Our target is a DUF1508 domain-containing protein from Oceanospirillales.

Target sequence: MPFTFEISPAEQGLQHFRLLDGQGNTLILGGEYETKELTESVIQKVRVGSMMSQFIAKCATPDGGMFFVIKDESGTVLAKSELFENEMDFNNTLHKVRESACIAQISYS

Starting nanobody, numbered sequentially along the chain: QVQLVESGGALVQPGGSLRLSCAASGFAVAFYTPRWYRQAPGKEREWVAGMNAVTDRISYEDSVKGRFTISRDDARNTVYLQMNSLKPEDTAVYYCNVWGSREYWGQGTQVTVSS

Predicted structure:
Amino acid sequence: MPFTFEISPAEQGLQHFRLLDGQGNTLILGGEYETKELTESVIQKVRVGSMMSQFIAKCATPDGGMFFVIKDESGTVLAKSELFENEMDFNNTLHKVRESACIAQISYS
Amino acid sequence: QVQLVESGGALVQPGGSLRLSCAASGFAVAFYTPRWYRQAPGKEREWVAGMNAVTDRISYEDSVKGRFTISRDDARNTVYLQMNSLKPEDTAVYYCNVWGSREYWGQGTQVTVSS
């Protein structure tokens, strides 16, 4: 099932995006940007960054939660996973993103 | 169980201040984009303020800029709206919302600005 970057309207004419799996579950969240074109350019950086371990940071919270972020070459966070409380769900989601985000299509809603 | 609970709404005089709180349970608010909406009697619900979960960009509806401040306390899992210089047109039910992997709404808290 194809993964999809969904671009949708946010408030004040901004656009935001998220990466959905083939079942419609959200895997990562993006930021808010002034245009669809800028949002698409950030998505392209997320596609590239998802394939390269140096652009992926694995993070922990004080309570033992886990999440990951995808960054650009300057260290700016472009996308953020949900919070995971177990390592299996964390690893499974990270593997799905690394395998599929690079080829995920963009949809507009 | 997921829940958002607003509190802090009250009757205040024009020029007064209130701080609204939105306590989240069942999820970590830091991983969602919190937003405040309000609905005046007979009107549609309108967006007031938001704070993006990834970039921390904060934005406000024009009529509240400089008077309202959205903030977040991740340790308390709570979102705030500080409202200063309140006007009668700010009278509304204020709703907390979060957007992310899911979207959740609170039940609302009443703010009334009247002399």
């Amino acid at each position: 099932m194809p993964f999809t970057f969904e671009i949708s309207p946010a408030e004040q004419g901004l656009q935001h995006f998220r990466l959905l799996d083939g079942q419609g579950n959200t895997l990562i969240l993006g930021g808010e940007y002034e245009t669809k074109e800028l949002t698409e350019s950030v998505i392209q950086k997320v596609r590239v960054g998802s394939m390269m371990s140096q652009f992926i940071a694995k993070c922990a919270t004080p309570d033992g939660g886990m999440f990951f972020v995808i960054k650009d070459e300057s260290g700016t966070v472009l996308a953020k996973s949900e919070l995971f409380e177990n390592e299996m769900d964390f690893n499974n989601t990270l593997h799905k993103v690394r395998e599929s985000a690079c080829i995920a299509q963009i949809s507009y809603s | 169980q997921v829940q958002l609970v607003e509190s802090g709404g009250a009757l205040v005089q024009p020029g007064g201040s209130l701080r609204l709180s939105c306590a989240a349970s069942g999820f970590a608010v830091a991983f969602y984009t919190p937003r405040w909406y309000r609905q005046a009697p007979g009107k549609e619900r309108e967006w007031v303020a938001g704070m993006n979960a990834v970039t921390d960009r904060i934005s406000y509806e024009d009529s509240v800029k400089g008077r309202f401040t959205i903030s977040r306390d991740d340790a308390r899992n709570t979102v705030y709206l500080q409202m200063n210089s309140l006007k009668p047109e700010d009278t509304a039910v204020y709703y907390c919302n979060v957007w992310g992997s899911r979207e959740y709404w609170g039940q609302g808290t009443q703010v009334t600005v009247s002399s």

Every structure here is computed, and every effect comes from a model's assessment of the predicted interface, not from a measurement.

## Position 31

We begin by changing the nanobody's phenylalanine 31 to tyrosine, which is predicted to weaken binding sharply. Phe31, in CDR1, rests against the target's Phe67, Lys80, Glu82 and Leu83, whereas the tyrosine variant cannot be placed reliably on the target. The only addition is a hydroxyl, so this partly hydrophobic site may lack room or a hydrogen-bond partner for it.

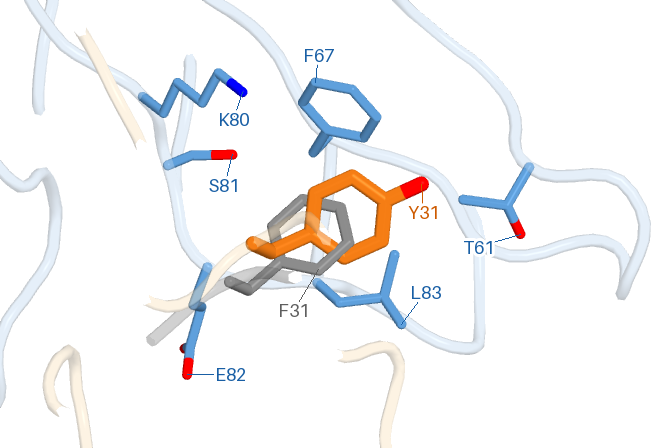
Phenylalanine 31 to tyrosine near the target's Phe67, Lys80, Glu82 and Leu83, with the old side chain gray, the new one orange and target residues blue. The close-ups each come from a single predicted structure, whose polar contacts are dashed; the text follows the consensus of the predictions, so the two can differ.

## Position 54

Next, valine 54 to histidine, in CDR2. Predicted binding weakens greatly. The valine nestles among the target's Leu29, Gly30, Val77 and Ala79, and with histidine no dependable complex emerges. A larger, polar ring is probably a poor match for such a close, nonpolar surface.

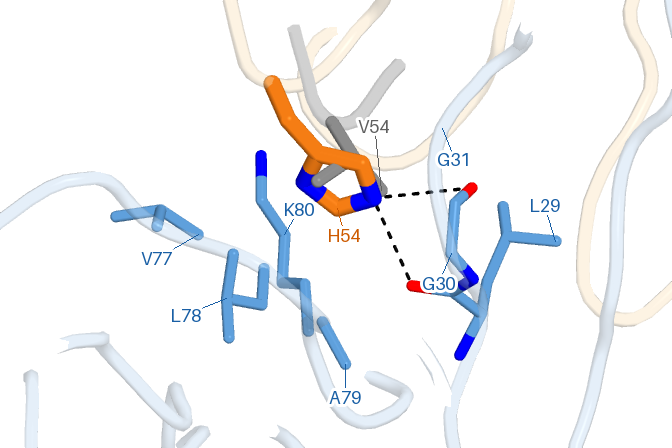
Valine 54 to histidine, with the target's Leu29, Gly30, Val77 and Ala79.

## Position 54 again

Changing valine 54 to phenylalanine is also predicted to weaken binding severely. The valine's packing gives way to an uncertain arrangement of the two proteins. Since phenylalanine is thoroughly hydrophobic, polarity cannot be the whole story, and size or shape seems the likelier problem.

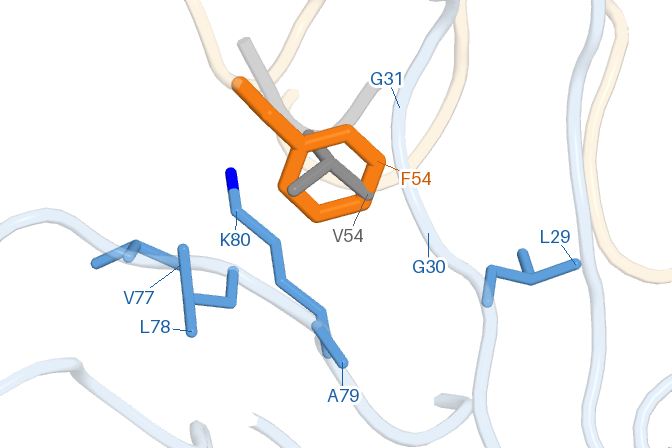
Valine 54 to phenylalanine beside the target's Leu29, Gly30, Val77 and Ala79.

## Position 35

With arginine 35 to alanine, the model predicts much weaker binding. This CDR1 arginine only grazes the target's Glu11, yet without it the nanobody has no convincing placement. So light a contact hardly explains the loss, although a positive charge near that glutamate may matter more than it appears.

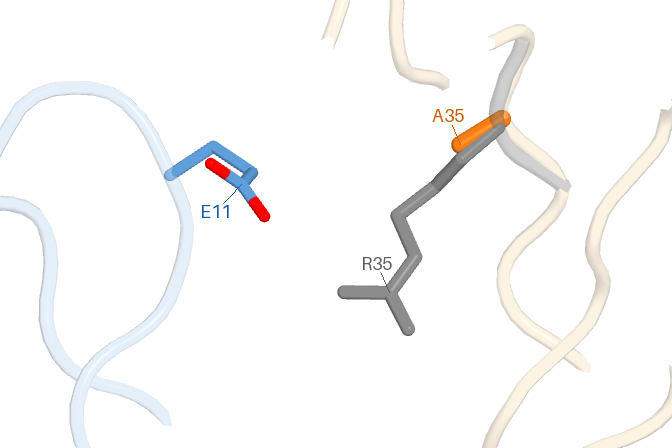
Arginine 35 to alanine near the target's Glu11, with the variant laid onto the earlier design's pose.

## Positions 30 and 100

This variant combines alanine 30 to leucine with glycine 100 to methionine, and is predicted to weaken binding considerably. Both original residues hydrogen-bond through their backbones, Ala30 in CDR1 to the target's Lys80 and Gly100 in CDR3 to its Arg18. The variant's binding mode is unresolved. Bulkier side chains could obstruct those close approaches, but we cannot say which mutation is responsible.

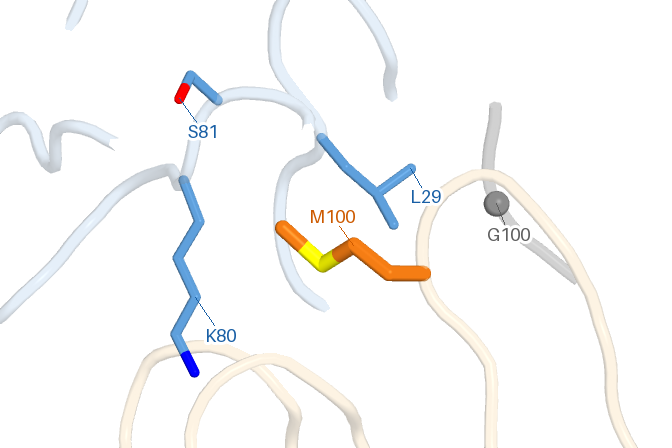
Glycine 100 to methionine, with the target's Leu29, Lys80 and Ser81.

## Positions 52 and 99

Now take asparagine 52 to aspartate together with tryptophan 99 to tyrosine. A large weakening of binding is predicted. Asn52 in CDR2 lies against the target's Gly31 and Glu32, while Trp99 in CDR3 covers its His16, Arg18 and Leu29. The variant yields no trustworthy pose. Aspartate brings negative charge near a glutamate and tyrosine offers a smaller ring, so either could contribute.

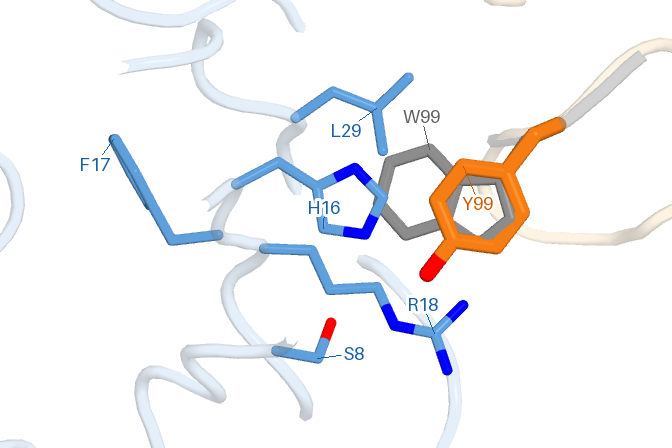
Tryptophan 99 to tyrosine near the target's His16, Arg18 and Leu29, with the variant laid onto the earlier design's pose.

## Position 53

Alanine 53 to leucine, in CDR2, is predicted to weaken binding substantially. The alanine's backbone hydrogen-bonds to the target's Lys80, and with leucine the model cannot settle on a complex. Perhaps the side chain is too long for a loop that sits this near the target.

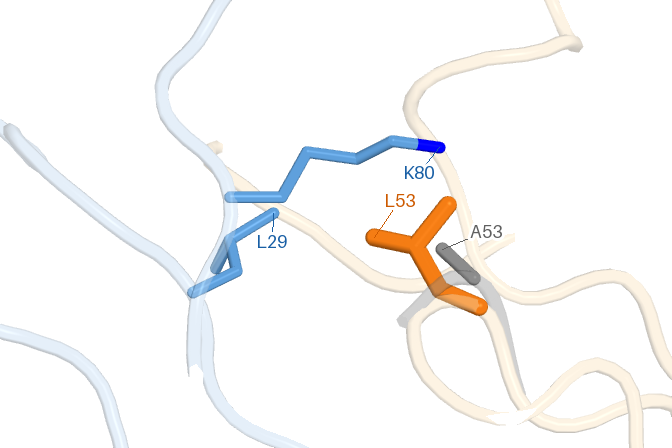
Alanine 53 to leucine beside the target's Leu29 and Lys80.

## Positions 55 and 101

Here we pair threonine 55 to asparagine with serine 101 to arginine, and the combination is predicted to strengthen binding. Thr55 in CDR2 only brushes the target's Gly31 and Tyr33, whereas asparagine packs against Gly31 and hydrogen-bonds to the backbone of Glu32. In CDR3, Arg101 keeps the serine's contact with the target's Thr26 and reaches its Glu82, forming a salt bridge.

Nearby, the nanobody's Val54 gains contact with the target's Gly31, and its Arg57 with Glu32. There are apparent costs: Ala53 loses its hydrogen bond, and the nanobody's Arg72 comes close to the target's similarly charged Lys80. The new polar interactions plausibly outweigh these, though neither mutation can take the credit alone. Both go forward, and this variant replaces the starting design as our baseline.

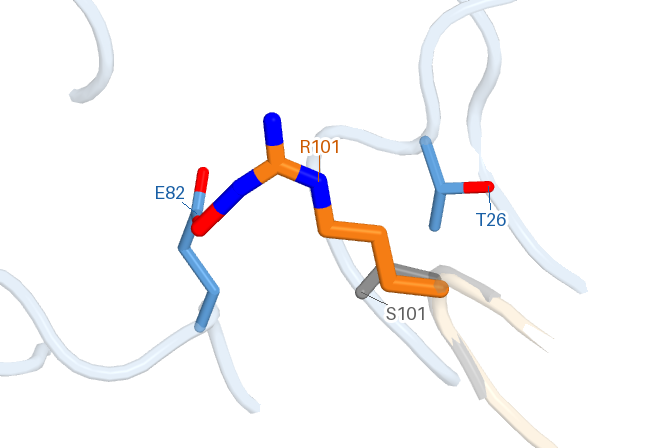
Serine 101 to arginine, with the target's Thr26 and Glu82.

## Back to position 53

On this baseline, alanine 53 to valine leaves predicted binding essentially unchanged. Alanine now only skims the target's Lys80, and valine lightly touches Lys80 and Leu29. The nanobody's Arg72 also ceases to crowd Lys80, with no evident net benefit. Valine may fit because it is shorter than leucine, although leucine was tried on a different baseline. We keep alanine.

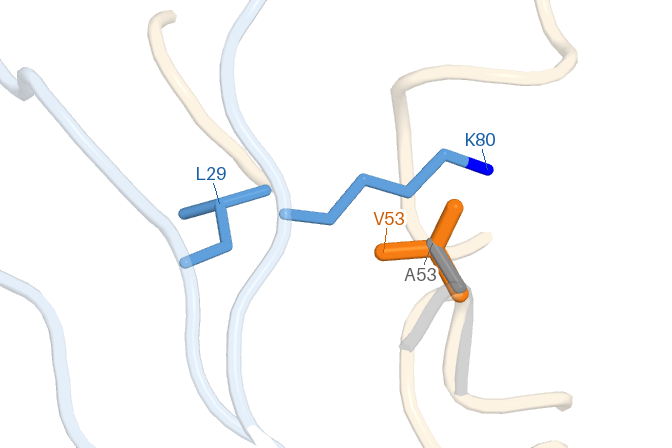
Alanine 53 to valine beside the target's Leu29 and Lys80.

## Positions 99 and 101

Combining tryptophan 99 to tyrosine with arginine 101 to serine is predicted to weaken binding. Tyrosine packs against the target's His16 and hydrogen-bonds to it, but gives up the tryptophan's contacts with Arg18 and Leu29. Serine loses the salt bridge and only grazes the target's Thr26, Leu29 and Glu82. The nanobody's Gly100 also loses its bond to Arg18, while its Arg72 no longer approaches Lys80. CDR3 seems to loosen overall, with both mutations possible causes.

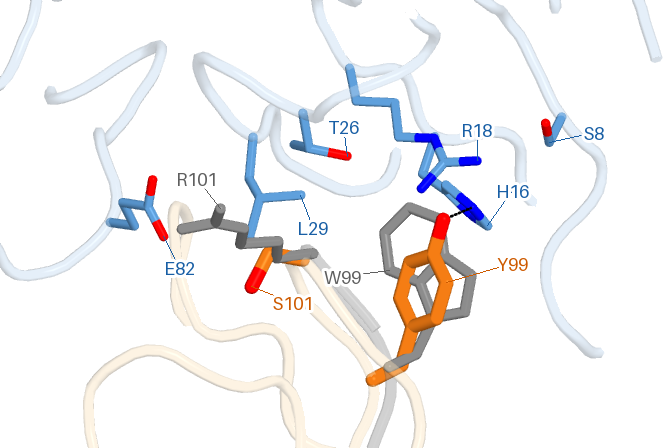
Tryptophan 99 to tyrosine and arginine 101 to serine, with the target's His16, Arg18, Thr26, Leu29 and Glu82.

## Positions 54 and 100

For valine 54 to glutamine plus glycine 100 to valine, the prediction is far weaker binding. In the baseline, Val54 contacts the target's Leu29, Gly30, Gly31, Leu78 and Ala79, and the Gly100 backbone bonds to its Arg18. The variant has no reliable pose. Glutamine is long and polar for that patch, and valine restricts a backbone that glycine leaves flexible, but the two effects cannot be separated.

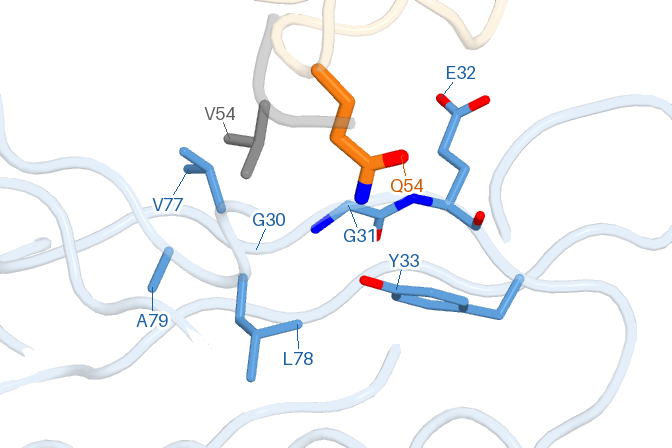
Valine 54 to glutamine near the target's Gly30, Gly31, Leu78 and Ala79, with the variant laid onto the earlier design's pose.

## Position 56

Aspartate 56 to leucine, in CDR2, is predicted to strengthen binding. Neither side chain makes a lasting contact with the target, so direct contacts do not explain the gain. Elsewhere, the nanobody's Val54 loses touch with Gly31 and its Arg72 is no longer close to Lys80, though that same relief brought no gain with Val53. Removing a negative charge near an acidic stretch of the target might help, as might a subtle change in the loop. Leu56 joins Asn55 and Arg101 in the baseline.

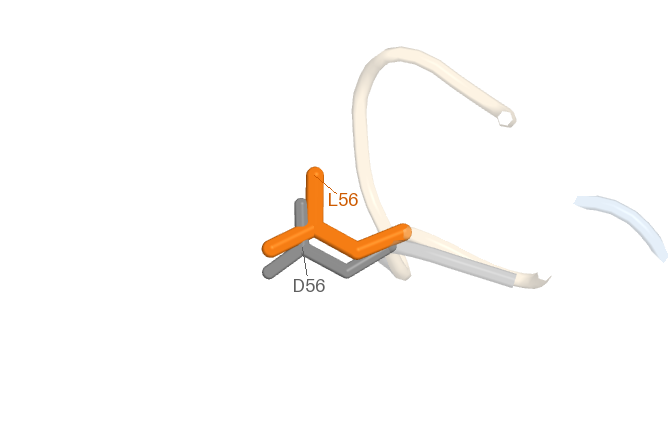
Aspartate 56 to leucine, with no target residue close enough to be drawn.

## Position 55

When we change asparagine 55 to alanine, predicted binding weakens dramatically. Asparagine packs on the target's Gly31 and hydrogen-bonds to the Glu32 backbone, and without it the complex becomes uncertain. A methyl group cannot make that bond, which suggests the amide helps anchor CDR2 in this baseline.

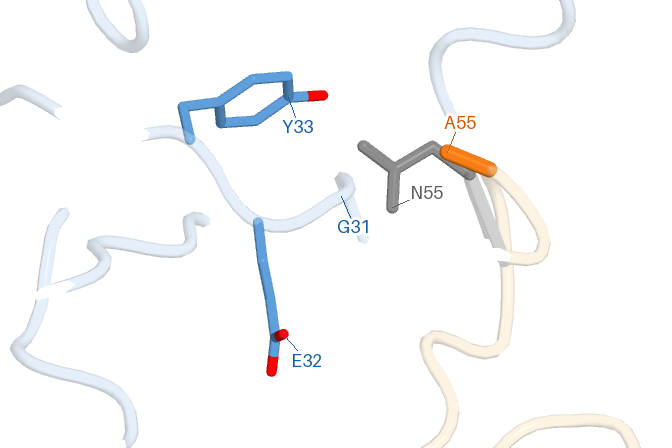
Asparagine 55 to alanine beside the target's Gly31, Glu32 and Tyr33.

## Position 52

The mutation of asparagine 52 to glycine is predicted to weaken binding a great deal. Asparagine lies against the target's Gly31 and Glu32, while glycine holds no steady contact. The nanobody's Val54 also comes away from the target's Leu29 and Ala79. Asn52 may therefore both touch the target and hold the loop in shape for its neighbor.

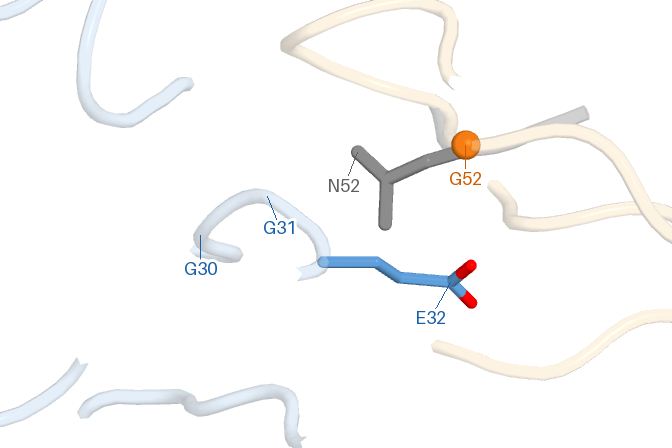
Asparagine 52 to glycine, with the target's Gly30, Gly31 and Glu32.

## Revisiting position 54

Valine 54 to tyrosine brings a steep predicted weakening of binding. Valine fits against the target's Leu29, Gly30, Val77, Leu78 and Ala79, but tyrosine leaves the model without a credible placement. As with histidine and phenylalanine, the ring is probably too big for the space.

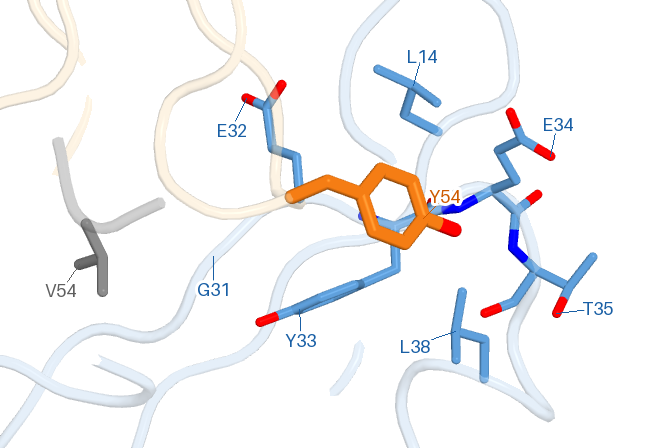
Valine 54 to tyrosine near the target's Gly31, Glu32, Tyr33 and Glu34, with the variant laid onto the earlier design's pose.

## Positions 55 and 101 again

Making asparagine 55 to tyrosine alongside arginine 101 to tyrosine is predicted to weaken binding heavily. In the baseline, Asn55 bonds to the target's Glu32 backbone, and Arg101 bonds to its Thr26 backbone and forms a salt bridge with Glu82. No firm pose remains. Tyrosine has neither the amide's compact shape nor the arginine's charge, so the loss could arise at either site or both.

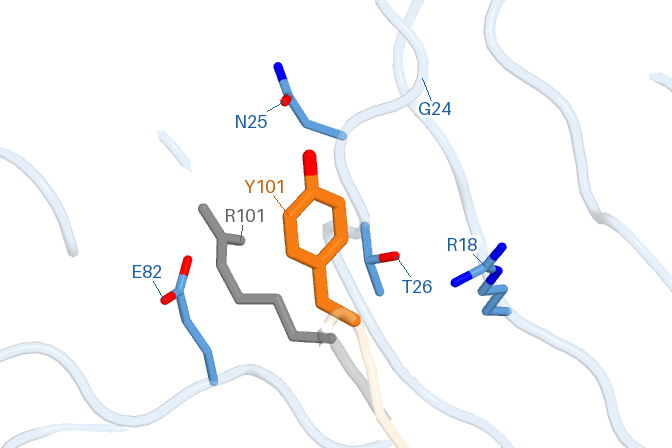
Arginine 101 to tyrosine near the target's Arg18, Thr26 and Glu82, with the variant laid onto the earlier design's pose.

## Position 99

On its own, tryptophan 99 to tyrosine is predicted to weaken binding greatly. In this baseline the tryptophan packs on the target's His16. Tyrosine does so too, and even adds a hydrogen bond to Glu32, so the contacts do not account for the outcome. The broader tryptophan ring may fill the space better, which would fit all the variants carrying Tyr99.

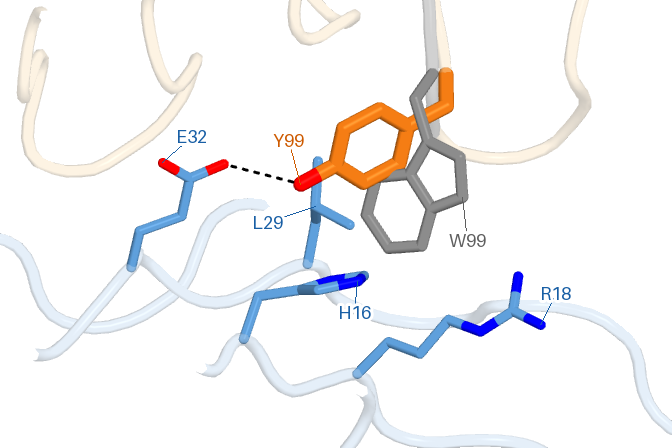
Tryptophan 99 to tyrosine, with the target's His16, Arg18, Leu29 and Glu32.

## What the target asks of a binder

The best design carries threonine 55 to asparagine, aspartate 56 to leucine and serine 101 to arginine. It is predicted to bind much more strongly than the starting nanobody, with a confidently modelled interface.

Final sequence: QVQLVESGGALVQPGGSLRLSCAASGFAVAFYTPRWYRQAPGKEREWVAGMNAVNLRISYEDSVKGRFTISRDDARNTVYLQMNSLKPEDTAVYYCNVWGRREYWGQGTQVTVSS

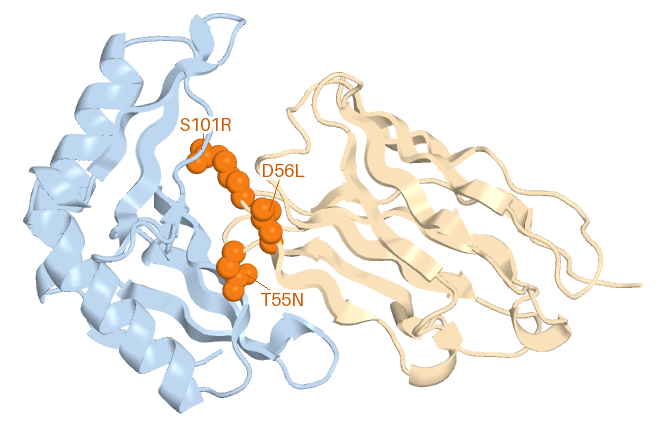
The whole final complex, with the target pale blue, the nanobody pale orange and the side chains that differ from the start as orange spheres.

The predictions favor a closely fitted CDR2: compact, hydrophobic Val54 against the target's Leu29, Gly30 and Val77 to Ala79, with the amides of Asn52 and Asn55 along its Gly31 and Glu32. Position 53 accepts alanine or valine, and leucine is preferred over aspartate at 56 for reasons that remain unclear. On either side, the predictions favor Phe31 against the target's Phe67 and Leu83, and Trp99 against its His16.

Positive side chains meet the target's glutamates in the final model, with Arg35 paired to Glu11, Arg57 to Glu34 and Arg101 to Glu82. Of these arginines, only Arg35 was changed alone. The nanobody's framework residues Tyr37, Trp47 and Tyr60 engage the target's Glu11 and Gln12, but were never varied.

What the predictions argue against is a ring at 54, leucine at 53, tyrosine at 31 or 99, and stripping back the side chain at 35, 52 or 55. Keeping Ala30 and Gly100 small also looks prudent, though that evidence comes only from paired mutations.